# Editing a minibinder against a SpoU-type methyltransferase domain

The target is a tRNA/rRNA methyltransferase SpoU type domain-containing protein.

Target sequence: MSIECYVVVHNIAKRHNVGTLARSATAFGVSELILVGRRDFNAFGSHGSTSHLRFRHFHSLSDARQFLKEKDCDICGVEITDTAMPVNQHPFNKSTAFLLGNEGTGLSAKECEICDFFVYIPQYGFGTASLNVTVAASIVLHHFGGNFLANHQSIW

Starting binder: MDVMALPPAAMERYLRRQRRRIMAEYRRHFGDDADDARGFRRILHALERYYRAQYRQHLREHA

Here is the predicted structure of the unmutated complex.
Amino acid sequence: MSIECYVVVHNIAKRHNVGTLARSATAFGVSELILVGRRDFNAFGSHGSTSHLRFRHFHSLSDARQFLKEKDCDICGVEITDTAMPVNQHPFNKSTAFLLGNEGTGLSAKECEICDFFVYIPQYGFGTASLNVTVAASIVLHHFGGNFLANHQSIW
Amino acid sequence: MDVMALPPAAMERYLRRQRRRIMAEYRRHFGDDADDARGFRRILHALERYYRAQYRQHLREHA
């Protein structure tokens, strides 16, 4: 039984940056991107994606949750602020799908409802409170890979 | 593995190794388009800045 990782895209501030997030996540070893809500593939498909990119679309967060729970996958909400368990404490026990909060507004109540637990990314910089969503995803995926991937090479 | 416990020289080698590995994986999937690669390099640079800041904080707390 292999450990897999997913990223859930629902409500990011710059929806046209989904392609950048997808490519970054793929470089970090994500199994699939899960797209929730309206389907806007035109900006996404114009990136010259390879056939190795895997996407799955759901119209609602609850549908995405059902799919992930059937795969025995935890759903982890990612806050960019200090409101949950710090991601560098490696709180991951099995396959995990990461739901990233909006850069400006964080996770909505509906997003929180599908999450099994929450992490935040500790801030160590002076005056830089908000992380780009792709950077946040990369940090989270780094810690996930270091926690589970065989031979400890993680994507890192 | 606790990367923050590495000595400074080993931390720099770790960061260079990770950058090379992740960029190679990116190029394996998406080729060598200069505009796309520049954008991804900015993401990697931001990631390195984040971990250097974490490392500096770790050193202060464990001095």
């Amino acid at each position: 039984m292999s450990i897999e990782c997913y990223v859930v895209v629902h409500n990011i501030a710059k929806r046209h940056n989904v392609g950048t997030l997808a490519r970054s996540a793929t470089a970090f070893g994500v199994s699939e991107l899960i797209l929730v809500g309206r389907r806007d593939f035109n900006a996404f498909g114009s990136h010259g994606s390879t056939s190795h990119l895997r996407f799955r679309h759901f119209h609602s967060l609850s549908d995405a949750r059902q799919f992930l729970k059937e795969k025995d996958c935890d759903i982890c909400g990612v806050e960019i602020t200090d409101t949950a368990m710090p991601v560098n404490q490696h709180p991951f026990n099995k396959s995990t799908a990461f739901l990233l909060g909006n850069e400006g507004t964080g996770l909505s109540a509906k997003e929180c409802e599908i999450c099994d637990f929450f992490v935040y990314i500790p801030q160590y910089g002076f005056g830089t409170a908000s992380l780009n969503v792709t950077v946040a995803a990369s940090i989270v995926l780094h810690h996930f890979g270091g926690n589970f991937l065989a031979n400890h090479q993680s994507i890192w | 593995m606790d990367v923050m416990a590495l000595p400074p020289a080993a931390m720099e080698r770790y960061l260079r190794r990770q950058r090379r590995r992740i960029m190679a994986e990116y190029r394996r999937h998406f080729g060598d388009d200069a505009d796309d690669a520049r954008g991804f390099r900015r993401i990697l640079h931001a990631l390195e800045r984040y971990y250097r800041a974490q490392y500096r904080q770790h050193l202060r707390e464990h001095a």

All structures and binding changes here are computed predictions, not measurements.

## Step 1

Q: The binder's Tyr51, in its second helix, touches the target's His142 and Trp156 and hydrogen-bonds to His143. What does p.Tyr51Val do?

A: Predicted affinity is much higher, and this becomes the working design. Val51 keeps only the His142 contact. The binder's Tyr50 now bonds to the target's His143 instead of the Pro122 backbone, and binder Leu44 reaches target Phe28. The smaller side chain may let the helix settle differently, though the contacts do not fully explain the gain.

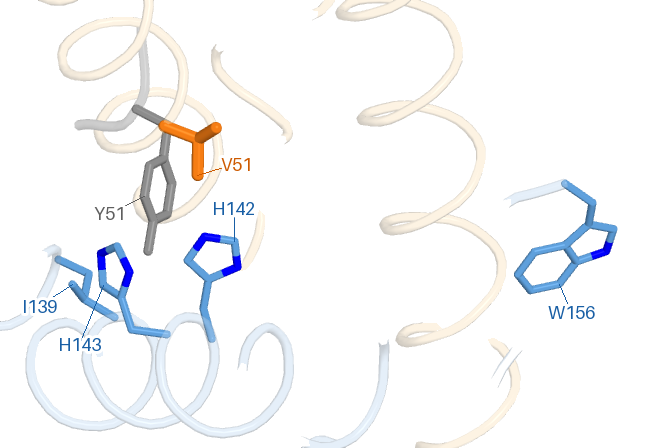
p.Tyr51Val near His142, His143 and Trp156, with the old side chain gray, the new one orange and target residues blue. Throughout, dashed lines are the polar contacts of just the one model drawn; the text follows the consensus of the predictions, so the two can differ.

## Step 2

Q: The binder's Ile43 rests against the target's Thr134. How does p.Ile43Arg fare?

A: It ranks far worse and is dropped. The variant cannot be placed reliably on the target. A long, charged side chain probably fits poorly where a compact hydrophobic one sat.

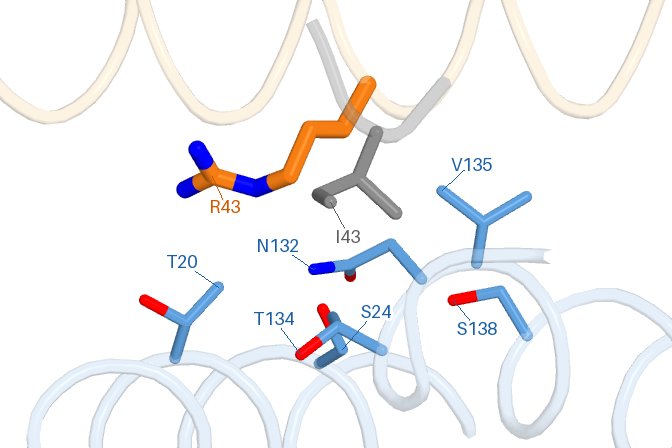
p.Ile43Arg with the target's Ser24, Thr134, Val135 and Ser138.

## Step 3

Q: The binder's Tyr14, in the first helix, only grazes the target's His142. What comes of p.Tyr14Trp?

A: The ranking is essentially unchanged, so Tyr14 stays. The larger ring meets the target's Trp156, but that contact seems to add little.

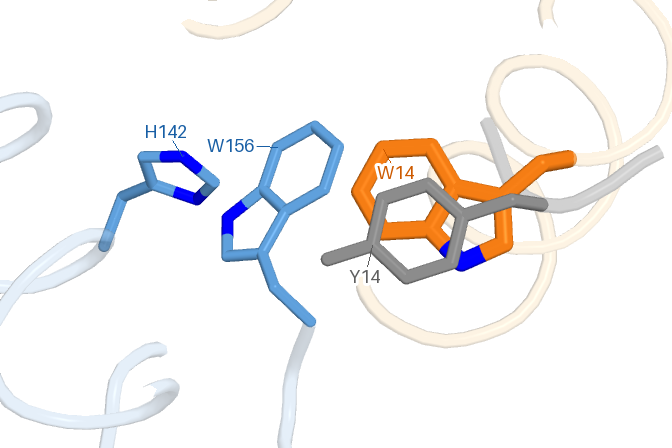
p.Tyr14Trp with the target's His142 and Trp156.

## Step 4

Q: The binder's Tyr50 lies among the target's Ile121, Tyr124, Ile139 and His143, hydrogen-bonding to the last. What is the effect of p.Tyr50Asp?

A: The modelled interaction gets much weaker, and the edit is discarded. Asp50 touches only Ile139, the binder moves, and its Phe40 leaves the target's Phe28. A short carboxylate probably cannot replace a ring in this largely hydrophobic pocket.

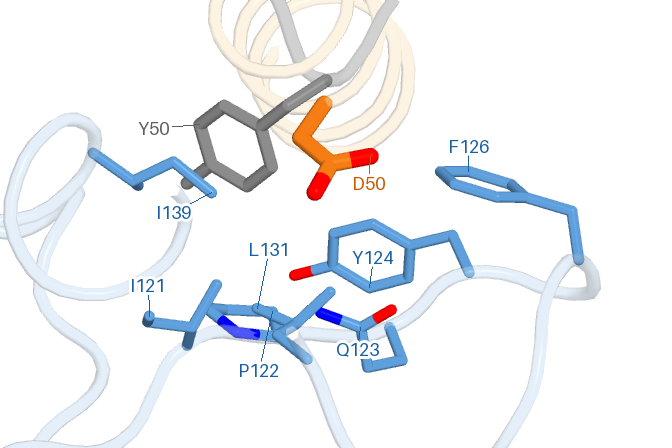
p.Tyr50Asp with the target's Ile121, Tyr124, Phe126 and Ile139.

## Step 5

Q: The binder's Ile22 touches target Phe28, its Glu25 target Ala27, its Phe40 target Ser24, Ala27 and Phe28, and its Ile43 target Thr134. What follows from p.Ile22Phe + p.Glu25Pro + p.Phe40Lys + p.Ile43Thr?

A: This is a far poorer predicted binder and is set aside. Thr43 hydrogen-bonds to the target's Thr134, but the binder changes position, Phe22 and Lys40 miss target Phe28, and Lys40 lies near the like-charged target Arg23. Repulsion, lost packing and a proline within the first helix could all contribute.

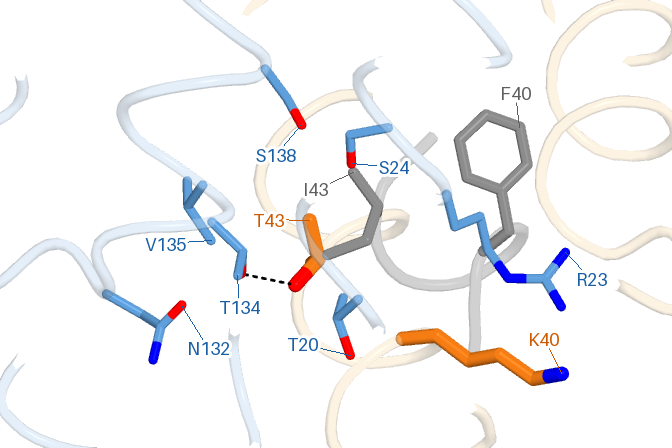
p.Ile43Thr and p.Phe40Lys with the target's Arg23, Ser24 and Thr134.

## Step 6

Q: The binder's Met1, Arg17 and Arg49 have no lasting hold on the target, while its Gln57 touches target Tyr124. How does p.Met1Tyr + p.Arg17Phe + p.Arg49Leu + p.Gln57His compare?

A: The predicted effect is negative, and the working design stands. Tyr1 reaches the target's Ala150, Phe17 meets its Leu149 and Trp156, and His57 stays on its Tyr124. However, binder Tyr50 trades target His143 for the Pro122 backbone, which may outweigh the added peripheral contacts.

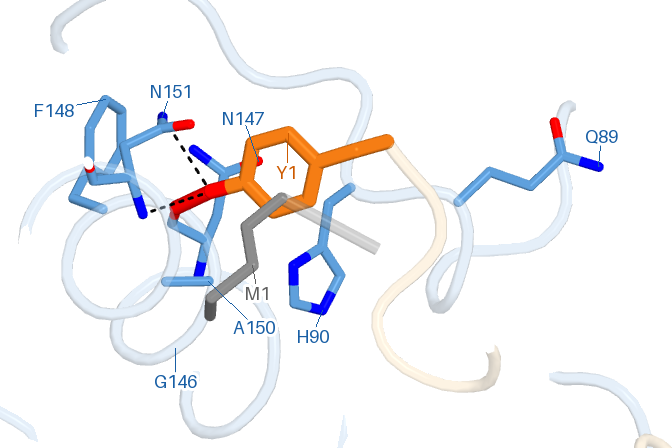
p.Met1Tyr near the target's Ala150 and Asn151, with the old binder laid onto the new pose.

## Step 7

Q: The binder's Glu25 and Tyr26 touch target Ala27, with Tyr26 also on Arg23. Its His29 meets target Thr26 and His52, and its Gln54 meets target Tyr124. What does p.Glu25His + p.Tyr26Leu + p.His29Leu + p.Gln54Met bring?

A: Predicted affinity is much lower, so none is kept. Met54 adds the target's Asn88 and His143, but His25 loses its contact, and binder Ile22 and Phe40 both leave target Phe28. Loosening that hydrophobic patch is a plausible cause.

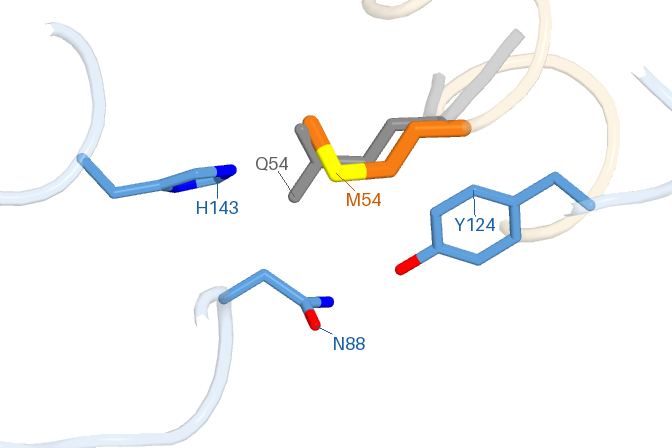
p.Gln54Met with the target's Asn88, Tyr124 and His143.

## Step 8

Q: The binder's His29 touches target Thr26 and makes a backbone hydrogen bond with target His52, while its Tyr50 occupies the pocket by target Ile121 and Ile139. What happens with p.His29Phe + p.Tyr50Lys?

A: The pair ranks far worse and is rejected, with no dependable binding mode. Losing the ring at position 50 is a likely cause, given step 4, though Phe29 may share the blame.

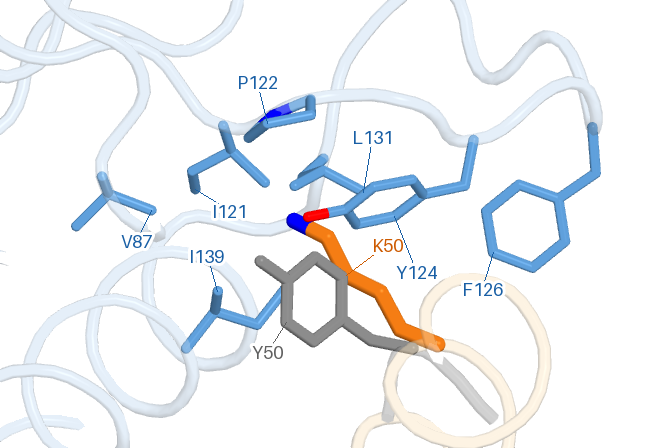
p.Tyr50Lys near the target's Ile121, Tyr124 and Ile139, with the variant laid onto the earlier design's pose.

## Step 9

Q: The binder's His29 touches target Thr26 and His52, and its Asp36 forms a salt bridge with target Arg23. Its Phe40 covers target Ser24, Ala27 and Phe28, and its Ala46 meets target Val135. How does p.His29Leu + p.Asp36Glu + p.Phe40Pro + p.Ala46Met rank?

A: It ranks worse and is not adopted. Leu29 keeps both neighbors and Met46 adds the target's Phe126, but Glu36 and Pro40 disengage. The missing salt bridge and packing may explain the decline, and proline may disturb the second helix.

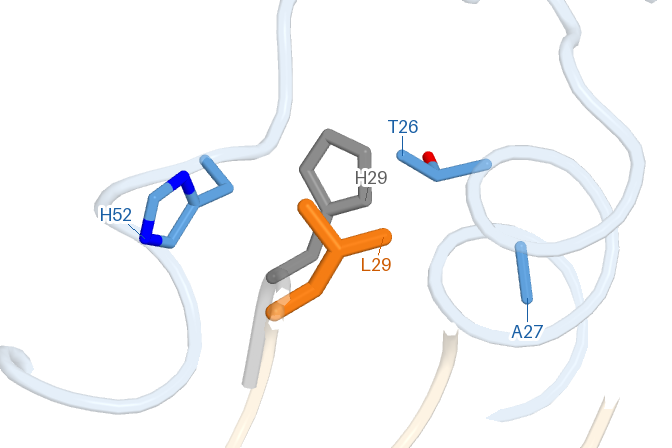
p.His29Leu with the target's Thr26, Ala27 and His52.

## Step 10

Q: The binder's Phe40 and Leu44 share target Phe28, while its Tyr50 and Gln57 share target Tyr124. What results from p.Phe40Tyr + p.Leu44Val + p.Tyr50Lys + p.Gln57Asn?

A: The modelled interaction is far weaker, and the working design stays. No trustworthy arrangement emerges. Lysine again replaces the pocket-filling Tyr50, a reasonable suspect, although the edits cannot be separated.

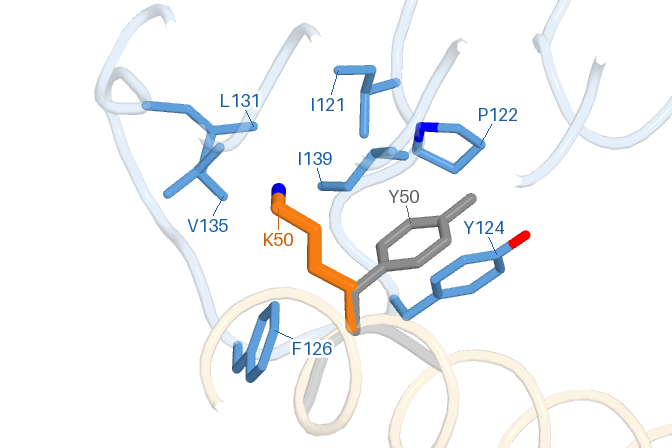
p.Tyr50Lys near the target's Ile121, Phe126 and Ile139, with the variant laid onto the earlier design's pose.

## Step 11

Q: The binder's Glu25 touches the target's Ala27, and its Arg49 has no consistent partner. What does p.Glu25Leu + p.Arg49Thr change?

A: Predicted affinity is lower, so both are dropped. Leu25 only brushes Ala27, and Thr49 stays unengaged. These small contact changes do not clearly explain the result.

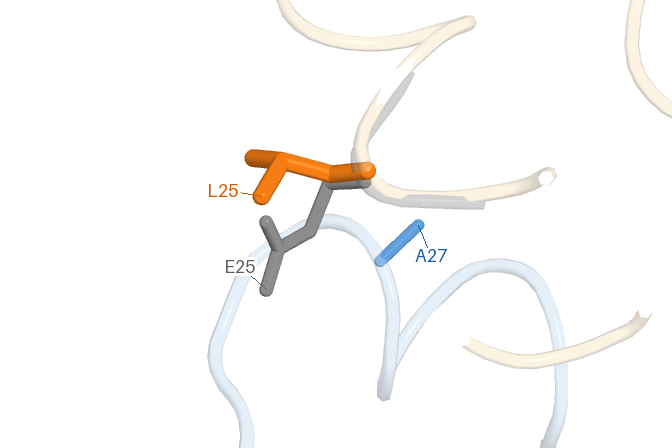
p.Glu25Leu with the target's Ala27.

## Step 12

Q: The binder's Met23 makes no regular contact, while its Tyr26, His29 and Phe30 together cover the target's Arg23, Thr26, Ala27, His52 and Leu53. What about p.Met23Tyr + p.Tyr26Leu + p.His29Ile + p.Phe30Arg?

A: The predicted effect is strongly negative, and the set is discarded. None of the new residues holds the target, and binder Ile22, Phe40 and Leu44 all lose target Phe28. Removing several rings and introducing a positive charge near target Arg23 may dislodge this end of the first helix.

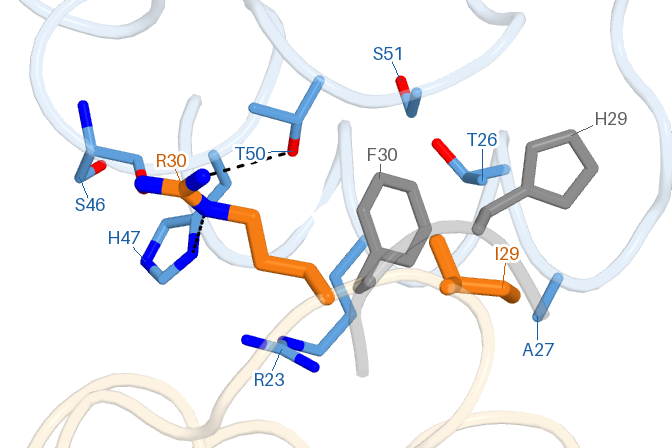
p.Phe30Arg and p.His29Ile with the target's Arg23, Thr26 and Ala27.

## Step 13

Q: The binder's Gln18 currently has no stable contact, and its Val51 touches the target's His142. How does p.Gln18Glu + p.Val51Tyr perform?

A: It is a better predicted binder and becomes the working design. Glu18 hydrogen-bonds to the target's His142, and Tyr51 to both His142 and His143. Binder Gln54 gains bonds to target Asn88 and the Pro122 backbone. With Tyr51 restored, only Glu18 distinguishes this design from the start, suggesting that the tyrosine does better with glutamate sharing the histidine site.

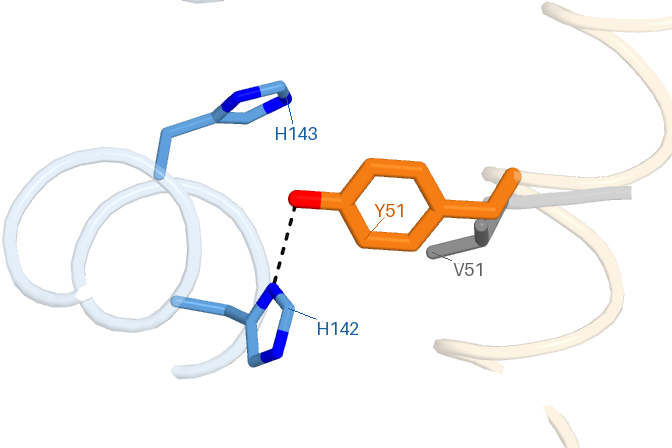
p.Val51Tyr with the target's His142 and His143.

## Step 14

Q: The binder's Ile22 sits against target Phe28, and its Tyr50 against target Ile121, Ile139 and His143. What is predicted for p.Ile22Trp + p.Tyr50Met?

A: Affinity is predicted to be much lower, and neither edit is kept. The binder's placement becomes uncertain. Methionine is hydrophobic but lacks tyrosine's ring and hydroxyl, and tryptophan may crowd Phe28; either could be responsible.

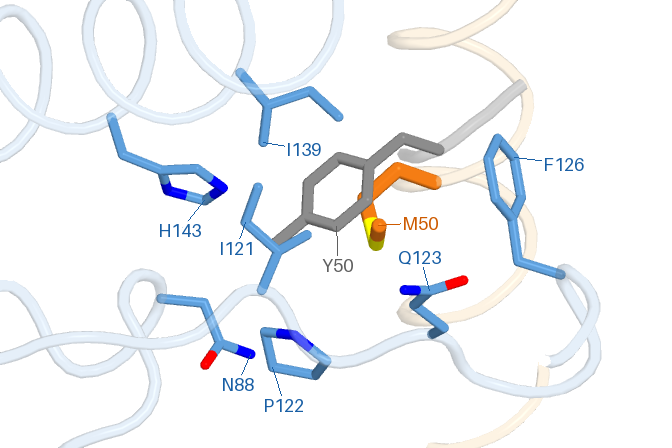
p.Tyr50Met with the target's Ile121, Ile139 and His143.

## Step 15

Q: The binder's Tyr14 touches target Trp156, and its Tyr51 hydrogen-bonds to target His142 and His143. Where does p.Tyr14Phe + p.Tyr51Glu rank?

A: Far worse, so the working design holds. Phe14 loses contact, Glu51 keeps only His142, and the binder moves, pulling its Glu18 off that histidine. Two carboxylates may be competing for one partner.

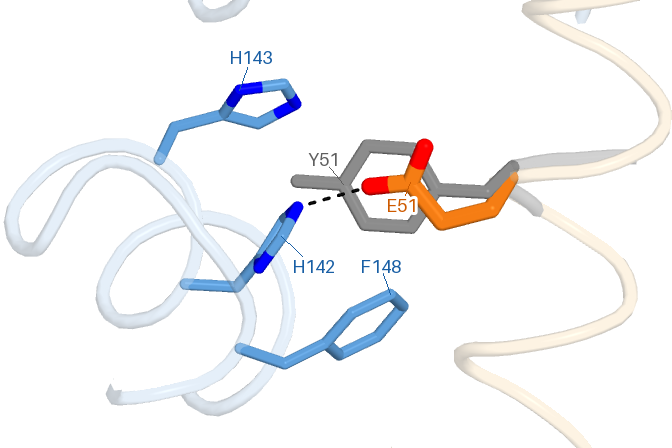
p.Tyr51Glu with the target's His142, His143 and Phe148.

## Step 16

Q: The binder's His29 touches target Thr26. Its Gln54 lies on target Tyr124 and hydrogen-bonds to Asn88 and the Pro122 backbone. What does p.His29Ile + p.Gln54Glu do?

A: The modelled interaction is about the same, and the pair is not carried forward. Ile29 keeps the target's Thr26 and adds His52, while Glu54 keeps its Asn88 and Tyr124 but loses Pro122. Both positions may be fairly tolerant, or the effects may cancel.

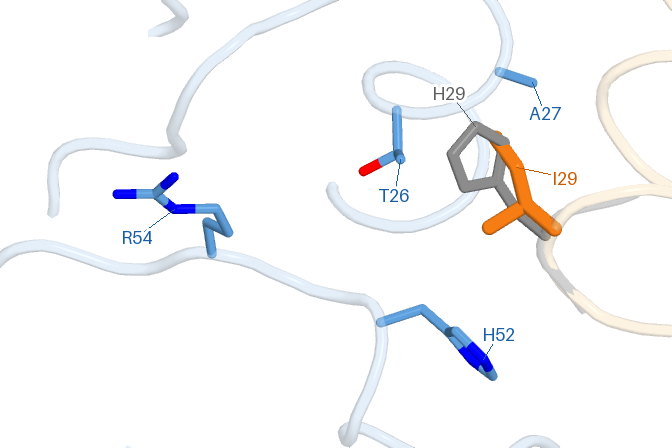
p.His29Ile with the target's Thr26, Ala27 and His52.

## Step 17

Q: The binder's Tyr26 touches the target's Arg23 and Ala27. What is the effect of p.Tyr26His?

A: The predicted effect is neutral, and the working design is unchanged. The smaller ring keeps Ala27 and gives up Arg23, so the latter contact appears dispensable.

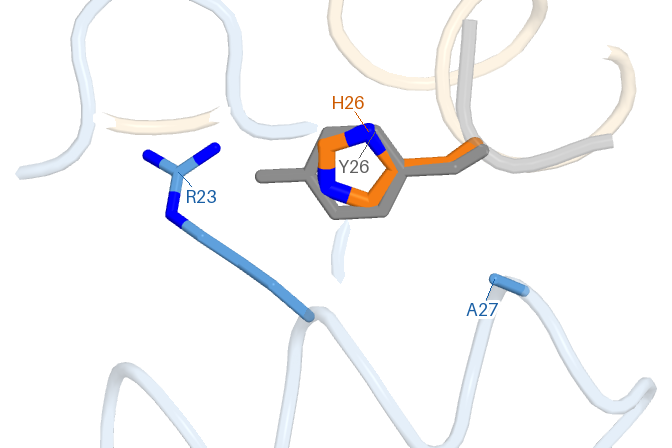
p.Tyr26His with the target's Arg23 and Ala27.

## Step 18

Q: The binder's Glu18 hydrogen-bonds to target His142, and its Asp36 pairs with target Arg23. How does p.Glu18Ser + p.Asp36Trp fare?

A: It is a much poorer predicted binder and is dropped. Ser18 touches the target's Trp156, and Trp36 spreads over its Thr20, Arg23 and His47. That packing apparently cannot replace the hydrogen bond and salt bridge removed together.

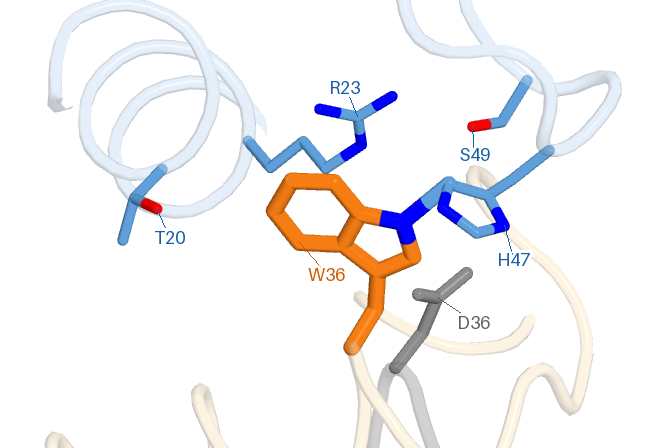
p.Asp36Trp with the target's Thr20, Arg23 and His47.

## Step 19

Q: The binder's Tyr26 touches target Arg23 and Ala27, its Gly39 has no contact, and its Phe40 covers target Ser24, Ala27 and Phe28. Its Gln54 meets target Asn88, Pro122 and Tyr124. What comes of p.Tyr26His + p.Gly39Glu + p.Phe40Met + p.Gln54Leu?

A: The modelled interaction gets stronger, and this becomes the working design. Glu39 forms a salt bridge with the target's Arg23 and hydrogen-bonds to its Thr20. Met40 keeps target Ser24 and Phe28, His26 keeps target Ala27, and Leu54 rests on target Asn88 and Tyr124. The new charge pair and replacing a helical glycine may help, but only His26 has been tried alone, with no clear effect.

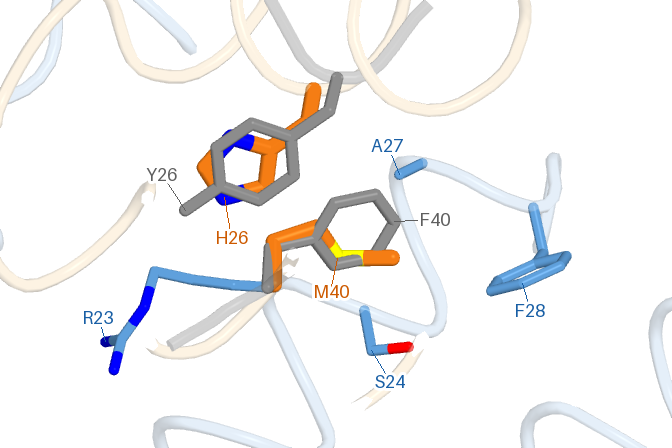
p.Phe40Met and p.Tyr26His with the target's Arg23, Ser24, Ala27 and Phe28.

## What the predictions favor

The best design overall carries p.Gln18Glu + p.Tyr26His + p.Gly39Glu + p.Phe40Met + p.Gln54Leu. It ranks far better than the start, with a confidently predicted interface.

Final binder: MDVMALPPAAMERYLRRERRRIMAEHRRHFGDDADDAREMRRILHALERYYRALYRQHLREHA

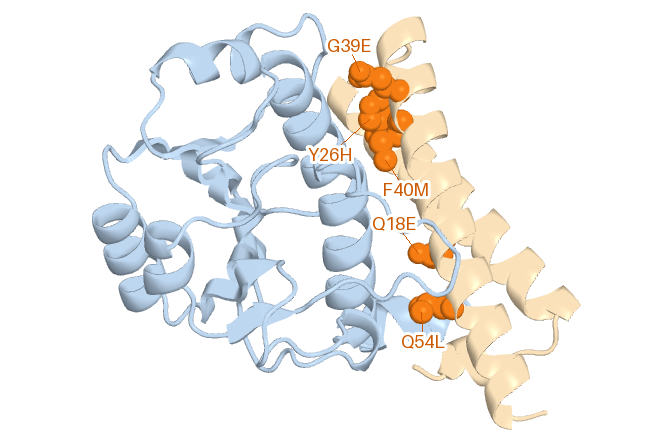
The whole final complex, with the target pale blue, the binder pale orange and side chains that differ from the start as orange spheres.

The predictions favor tyrosine at binder position 50, in the pocket by the target's Ile121 and Ile139; every variant replacing it ranks far worse. Beside it, the target's His142 and His143 suit binder Glu18 paired with Tyr51. With Gln18, valine is preferred to tyrosine at 51.

Around the target's Phe28, the favored designs carry hydrophobic side chains at binder positions 22, 40 and 47, and they keep binder Phe30 on target Thr26 and Leu53, and binder Ile43 on target Thr134. The target's Arg23 is met by acidic residues at binder positions 36 and 39. Binder positions 14, 26, 29 and 54 appear to allow some variation.

The predictions argue against aspartate at binder position 50 and arginine at 43. Less certainly, since these come in combinations, they discourage positive charge near the target's Arg23, proline within the helices, and trading the central polar bonds for extra packing at the edges.